Scientist: The target is a MarR-family DNA-binding transcriptional regulator from Actinomycetota. Its site is mostly helical, and our 66-residue minibinder faces it with its second and third helices.

Target sequence: MGTSEERELVGQWRELMTCYNKVACDLDRELQDQHGLGLSEFEALDRLIESGQEKLRMHELAEGMYLSQSAFSRTVARLERAGLVGRSMCMDDRRAMFVKPTDDGRARHAEARDTHRKVLGHHLG

Starting binder: SDMLDYTEEEVREAVKEMSAQELLGYVFRWYRGIKENKGDPEKRRAYKRNFRIGAAEFLRRFAKSQ

A model of the two together, with the target as the first chain:
Amino acid sequence: MGTSEERELVGQWRELMTCYNKVACDLDRELQDQHGLGLSEFEALDRLIESGQEKLRMHELAEGMYLSQSAFSRTVARLERAGLVGRSMCMDDRRAMFVKPTDDGRARHAEARDTHRKVLGHHLG
Amino acid sequence: SDMLDYTEEEVREAVKEMSAQELLGYVFRWYRGIKENKGDPEKRRAYKRNFRIGAAEFLRRFAKSQ
Repeated sequence: MGTSEERELVGQWRELMTCYNKVACDLDRELQDQHGLGLSEFEALDRLIESGQEKLRMHELAEGMYLSQSAFSRTVARLERAGLVGRSMCMDDRRAMFVKPTDDGRARHAEARDTHRKVLGHHLG
Repeated sequence: SDMLDYTEEEVREAVKEMSAQELLGYVFRWYRGIKENKGDPEKRRAYKRNFRIGAAEFLRRFAKSQ
């Protein structure tokens, strides 16, 4: 149960990540070329919109993404600068910071989603 | 859905039916769960099983598409 099993798990993860990084590279290229969105920006929009909620707390969105804190912050900043998400505070909830897609963000997501699913399906069926 | 009550064979069958997007989310979810439950060996064991089965299917699909 010790070191041998943990080494096997890490090896399986590394093999998975090697393959995933190739898929992610293709996704990022196609999303950028066709829709002007990086993969991380699209994934944040996708998570926001597919959540079925009007908005998410910053922490909730971050937890659903496999990004460092700094990469996540940059992703949200780029989306905000592009007008695709907005930030808001709830006056009743102390210092809660929420992220919400804008109408432009929803429109961009709808267009980009078909590209994302097509490229992903090419690699993973 | 929570697949901790599935047999290993049931997990394999469920994973084969997943879309590409579902499978991607599945493998990341279970890997994260392994790391977040260091204090619960039985839960970690179940999470490792589910991760390994998903990872194997992911790698199988990727290899087939090459």

How is each binder mutation judged?

Colleague: Each variant is compared with the best design so far. Structures and binding effects are computed, not measured, and reflect how a structure prediction model rates the interface.

Scientist: Binder Phe51, in helix 3, rests against target Leu9, Trp13 and Leu16. Does Phe51Tyr make a better or a worse binder?

Colleague: Neither; it is predicted to stay comparable. Tyrosine trades target Leu16 for Gln12 and hydrogen bonds to the Trp13 backbone, so gains and losses may cancel.

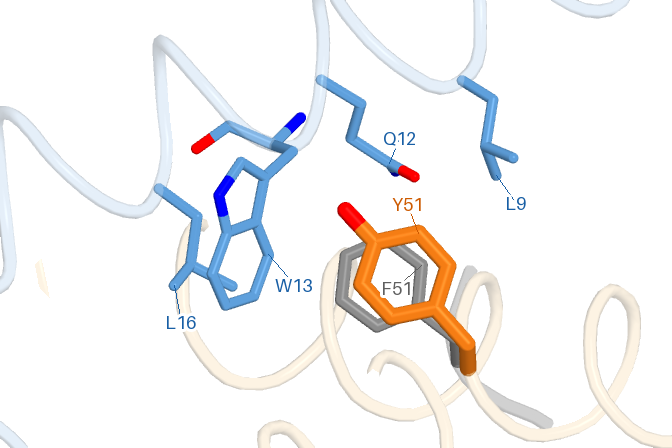
Phe51Tyr, with the old side chain gray, the new one orange, and target Leu9, Gln12, Trp13 and Leu16 blue. The close-ups each come from a single predicted structure, whose polar contacts are dashed; some don't hold up in repeat predictions, and the text doesn't count them.

Scientist: Binder Ala20, in helix 2, touches target Leu120 and Leu124, while Leu59, in helix 3, touches target Glu15 and Cys19. In what direction, if any, does Ala20Ile/Leu59His move binding?

Colleague: Sharply downward, in the prediction. No reliable binding arrangement emerges. Crowding at 20 or added polarity at 59 could be responsible, but this pair cannot separate them.

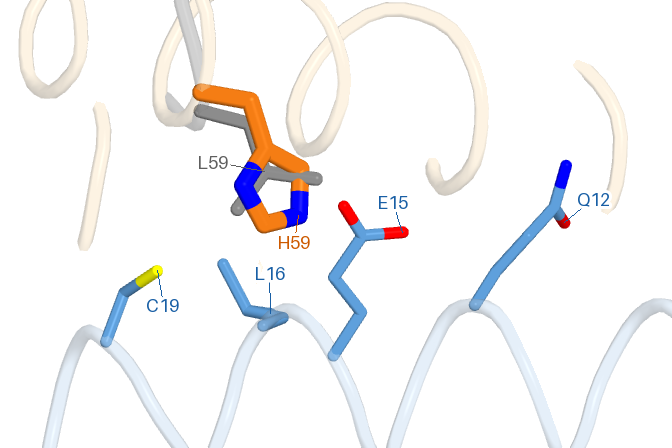
Leu59His, overlaid on the earlier design's pose, near target Gln12, Glu15, Leu16 and Cys19.

Scientist: Would it bind better or worse with Ala20Val alone, beside those same target leucines?

Colleague: Far worse, by the model, which cannot place the binder with confidence. Both branched replacements at 20 appear in much poorer variants, suggesting room for only a small side chain.

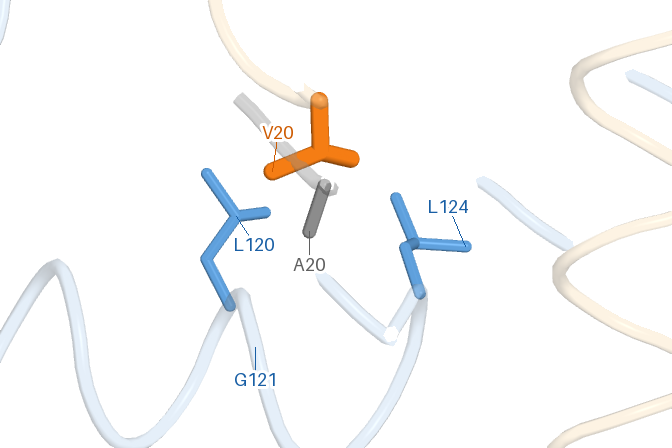
Ala20Val beside target Leu120, Gly121 and Leu124.

Scientist: In binder helix 2, Gln21 hydrogen bonds to target Asp46 and Arg117, and Phe28 lies against target Trp13, Met17 and Tyr20. How do you assess Gln21Ser/Phe28Ile?

Colleague: As a much worse predicted binder, with an uncertain placement. Serine may be too short to reach its partners, and isoleucine lacks the broad ring; either could matter.

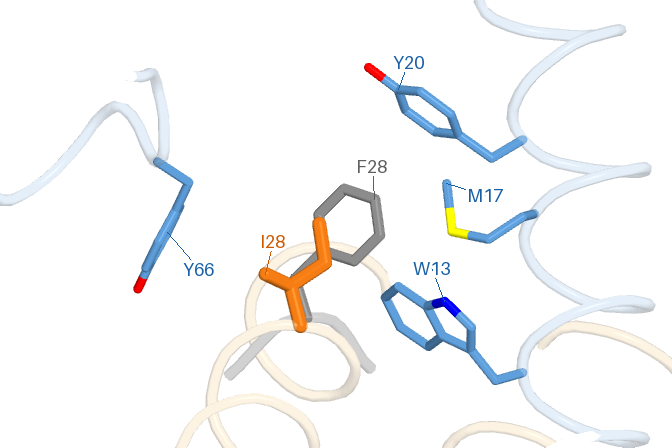
Phe28Ile with target Trp13, Met17, Tyr20 and Tyr66.

Scientist: Binder Arg61, in helix 3, touches target Leu124 and hydrogen bonds to its backbone. Which way, if any, does Arg61Val shift binding?

Colleague: Predicted binding falls steeply, and no dependable complex forms in the model. Valine cannot supply that hydrogen bond, has less reach and suits helices less well, any of which might contribute.

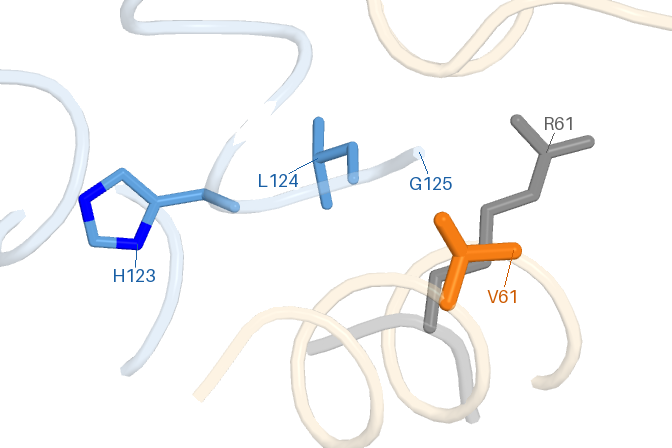
Arg61Val, overlaid on the earlier design's pose, near target His123, Leu124 and Gly125.

Scientist: Binder Phe58, also in helix 3, sits among target Leu16, Tyr20 and Leu124. Is binding better or worse after Phe58Met?

Colleague: Neither; it is expected to be similar. Methionine keeps those partners and adds target Cys19, while binder Ala55 and Leu59 reach target Leu16. A flexible hydrophobic chain seems an adequate substitute for this ring.

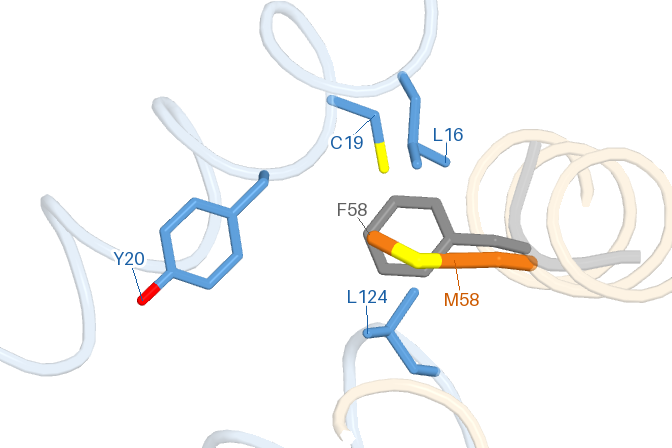
Phe58Met among target Leu16, Cys19, Tyr20 and Leu124.

Scientist: A turn along, binder Phe62 contacts target Cys19, Lys22 and Val23. Does Phe62Tyr give a better or a worse binder?

Colleague: A worse one, as modelled. The ring exchanges target Lys22 for Leu124, and binder Arg61 loses its hydrogen bond to the Leu124 backbone. Accommodating the hydroxyl may disturb the local fit.

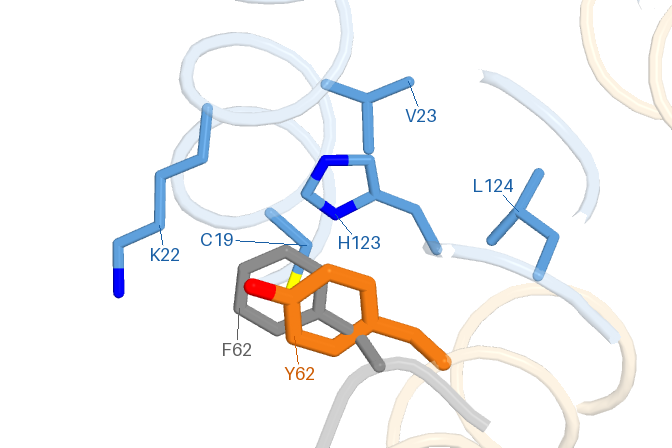
Phe62Tyr with target Cys19, Lys22, Val23, His123 and Leu124.

Scientist: Where does Phe28Ile alone send binding, replacing the ring against target Trp13, Met17 and Tyr20?

Colleague: Far downward in the calculation, leaving the binding geometry unresolved. This mutation is therefore damaging even without Gln21Ser. A short, branched side chain probably cannot cover that largely aromatic patch.

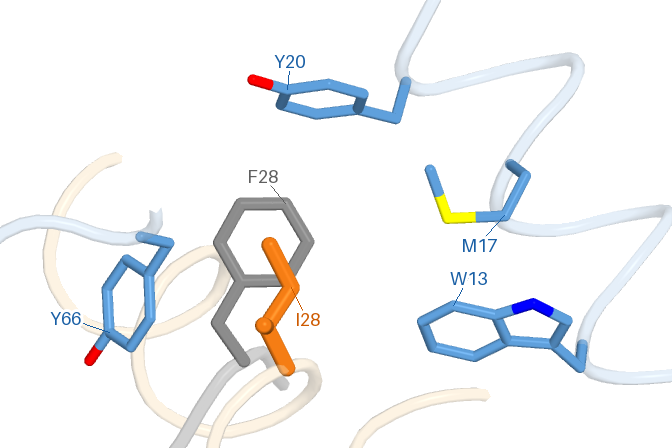
Phe28Ile beside target Trp13, Met17, Tyr20 and Tyr66.

Scientist: Phe28Val/Phe58Tyr changes that same binder ring and the one against target Leu16, Tyr20 and Leu124. Better or worse?

Colleague: Far worse is the prediction, again without a trustworthy pose. Valine plausibly shares isoleucine's shortcoming at 28, but the separate effect of tyrosine at 58 is unknown.

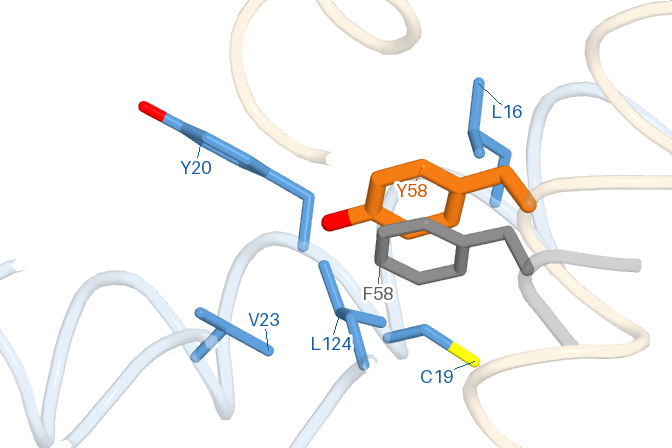
Phe58Tyr with target Leu16, Cys19, Tyr20, Val23 and Leu124.

Scientist: Early in binder helix 3, Arg45 grazes target Met1, and Lys48 leans on target Leu9. Does Arg45Met/Lys48Arg improve or weaken the binder?

Colleague: Neither; computed binding stays comparable. Met45 finds no lasting partner, while Arg48 leaves target Leu9 for salt bridges with Glu5 and Glu8. Those charges may be almost as well satisfied by water.

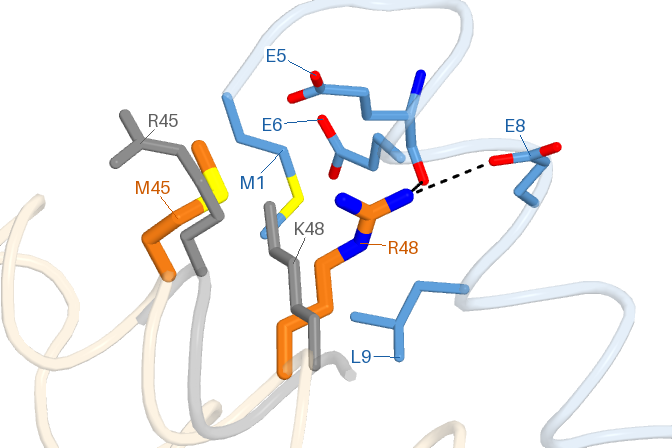
Arg45Met/Lys48Arg near target Met1, Glu5, Glu6, Glu8 and Leu9.

Scientist: In binder helix 2, Tyr31 touches target Leu9 and Trp13, and Ile34 also meets that leucine. Does Tyr31Phe/Ile34Val move binding either way?

Colleague: Predicted binding stays put. Phenylalanine retains both partners, while valine only brushes target Leu9. The hydroxyl at 31 and the extra reach at 34 appear dispensable, at least together. The starting binder remains the best design so far.

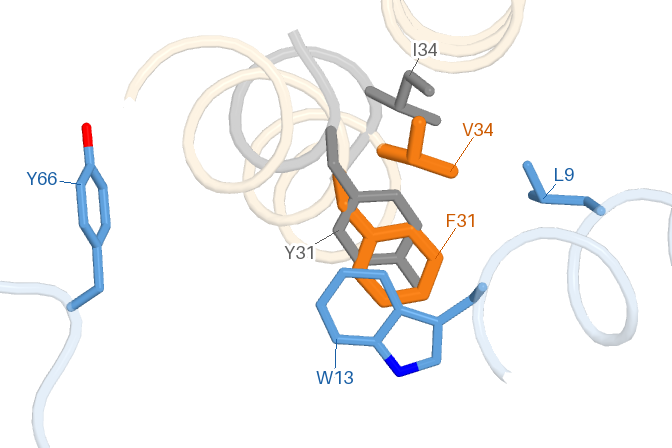
Tyr31Phe/Ile34Val with target Leu9, Trp13 and Tyr66.

Scientist: Binder Ser65, at the end of helix 3, touches target His123 and hydrogen bonds to its backbone. Would Ser65Asn bind better or worse?

Colleague: Better, according to the model. Asparagine keeps those interactions and adds a hydrogen bond to the backbone of target Gly125, probably because its amide reaches farther. This becomes the best design so far, and Asn65 carries forward.

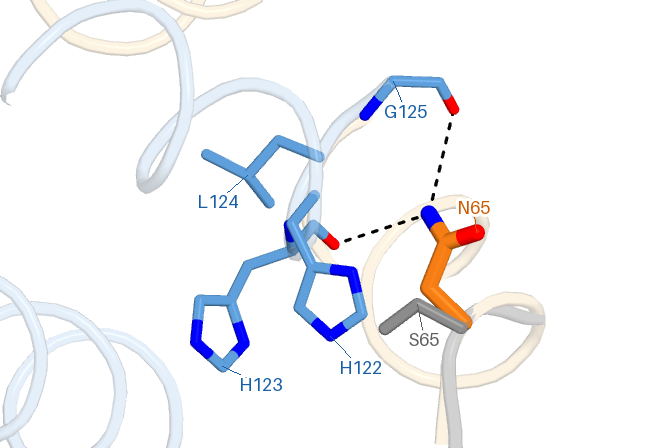
Ser65Asn beside target His122, His123, Leu124 and Gly125.

Scientist: In that design, Leu24 of helix 2 contacts target Tyr20 and Leu120, while binder Lys48 touches target Leu9 and forms a salt bridge with Glu6. What kind of binder does Leu24Ile/Lys48Ile make?

Colleague: A far better one, as predicted. Ile24 keeps target Tyr20 and switches from Leu120 to Leu124; Ile48 keeps target Leu9 without the salt bridge. Binder Phe58 gains target Cys19. Meanwhile, binder Gln21 stops packing against target Arg117, and binder Arg61 and Asn65 lose their hydrogen bonds to the target backbone at Leu124 and His123, respectively.

Improved hydrophobic fit may outweigh those losses, though neither mutation can be credited alone. Both join Asn65 in the best design so far.

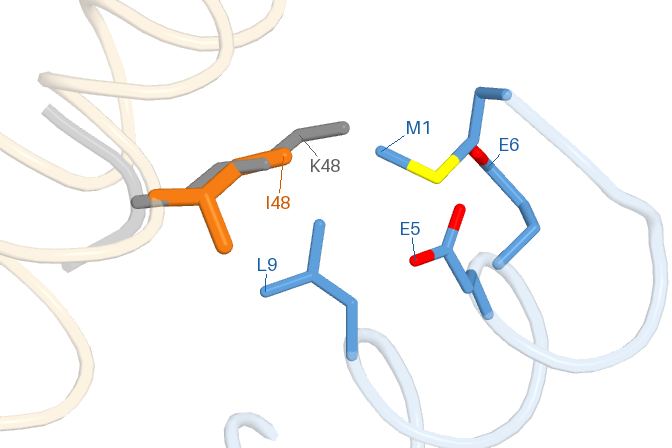
Lys48Ile near target Met1, Glu5, Glu6 and Leu9.

Scientist: Binder Gln21 still hydrogen bonds to target Asp46 and Arg117, and Phe28 now spans target Trp13, Met17, Tyr20 and Tyr66. In what direction, if any, does Gln21Ile/Phe28Leu take binding?

Colleague: Downward, in the model. Ile21 lies against target His116, Arg117 and Leu120 without the hydrogen bonds, and Leu28 retains only target Trp13 and Tyr66. Binder Arg52 also loses a salt bridge to target Glu8. Lost polar pairing and reduced coverage are both plausible causes.

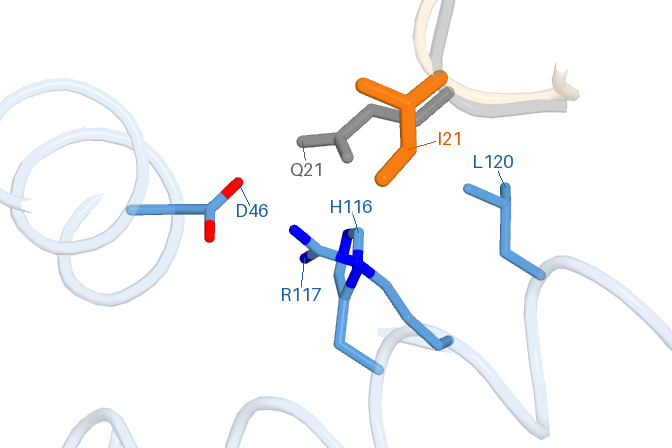
Gln21Ile with target Asp46, His116, Arg117 and Leu120.

Scientist: Binder Asn65 currently touches target His122 and His123 and hydrogen bonds to the Gly125 backbone. Better or worse after Asn65Glu?

Colleague: Neither; similar binding is expected. Glutamate rests along target His123, Leu124 and Gly125 without that bond. Perhaps reach beyond serine's matters more here than one particular hydrogen bond. Asn65 stays.

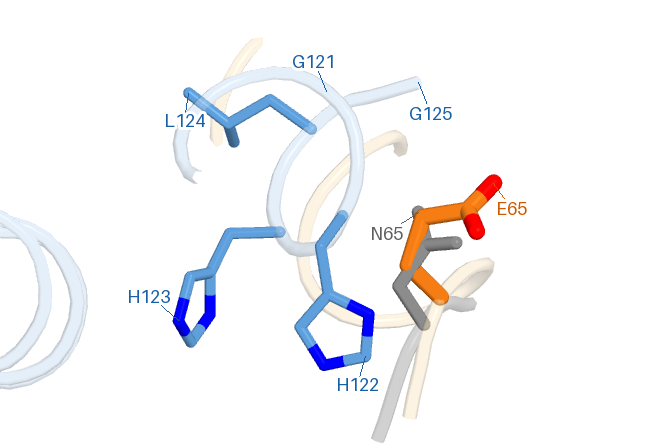
Asn65Glu beside target Gly121, His122, His123, Leu124 and Gly125.

Scientist: In binder helix 3, Arg44 touches target Met1, while Arg52 pairs with target Glu8 and hydrogen bonds to Gln12. Is Arg44Met/Arg52Lys a better or a worse binder?

Colleague: Neither; the prediction is comparable. Met44 still meets target Met1, and Lys52 touches target Gln12 but forms neither polar link. Those links seem to contribute little, and neither mutation is kept.

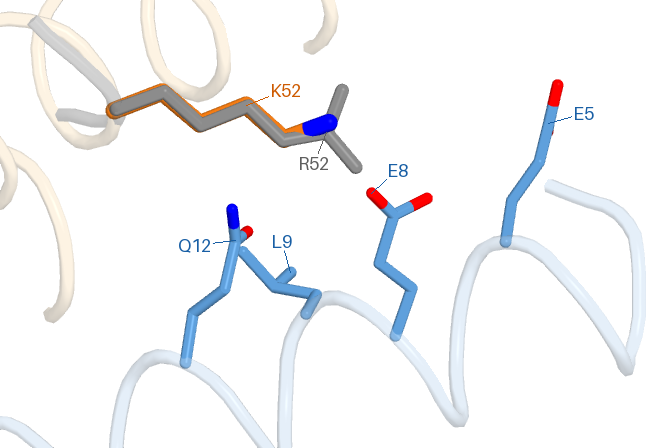
Arg52Lys with target Glu5, Glu8, Leu9 and Gln12.

Scientist: Which way, if any, does Arg44Leu move binding, at that same contact with target Met1?

Colleague: Modelled binding holds about level. Leucine preserves the contact. Binder Lys38 gains a salt bridge to target Glu6, while binder Tyr31 and Phe51 lose target Leu9 and Leu16, respectively. Position 44 apparently needs no charge.

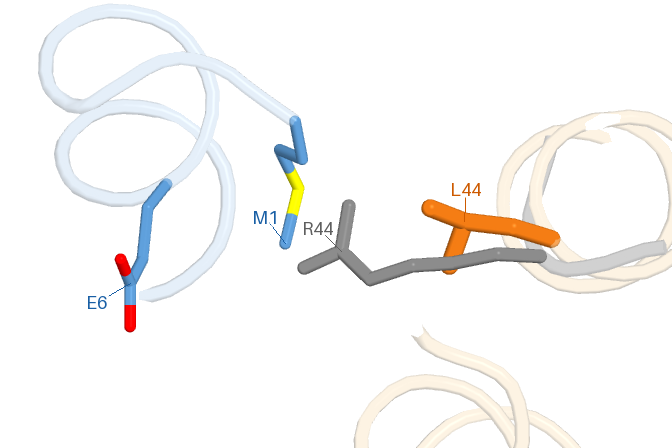
Arg44Leu near target Met1 and Glu6.

Scientist: Which design ranks highest overall?

Colleague: The one carrying Leu24Ile/Lys48Ile/Ser65Asn. It is predicted to bind far better than the start, with a confidently modelled interface.

Its sequence: SDMLDYTEEEVREAVKEMSAQELIGYVFRWYRGIKENKGDPEKRRAYIRNFRIGAAEFLRRFAKNQ

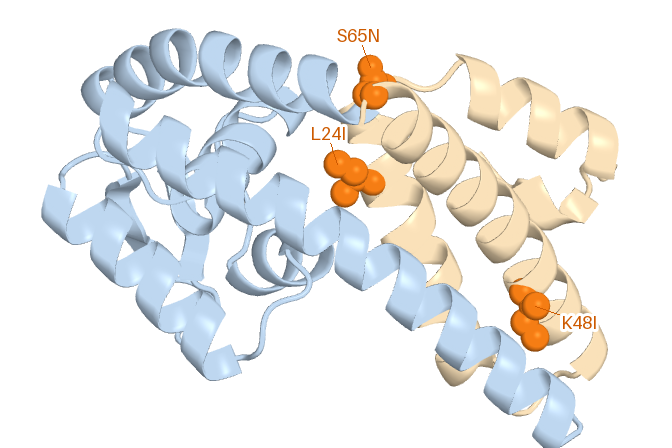
The whole final complex, with the target pale blue, the binder pale orange, and side chains that differ from the start as orange spheres.

Scientist: So what does this target want from a binder?

Colleague: The predictions favor a closely fitted hydrophobic face over target Leu9, Trp13, Leu16, Tyr20 and Leu124. On the binder, that means a small alanine at 20, phenylalanine at 28 and 62, and isoleucines at 24 and 48 as a pair. Around that face, they favor keeping Arg61, placing asparagine or glutamate at 65, and probably retaining Gln21, although it is never changed alone.

There is apparent latitude for either tyrosine or phenylalanine at binder 31 and 51, valine at 34 and methionine at 58. Variants that gain or lose salt bridges near the target's amino terminus show no consistent benefit from them. The predictions argue against branched bulk at 20, smaller aliphatic residues at 28, valine at 61 and a hydroxyl on the ring at 62.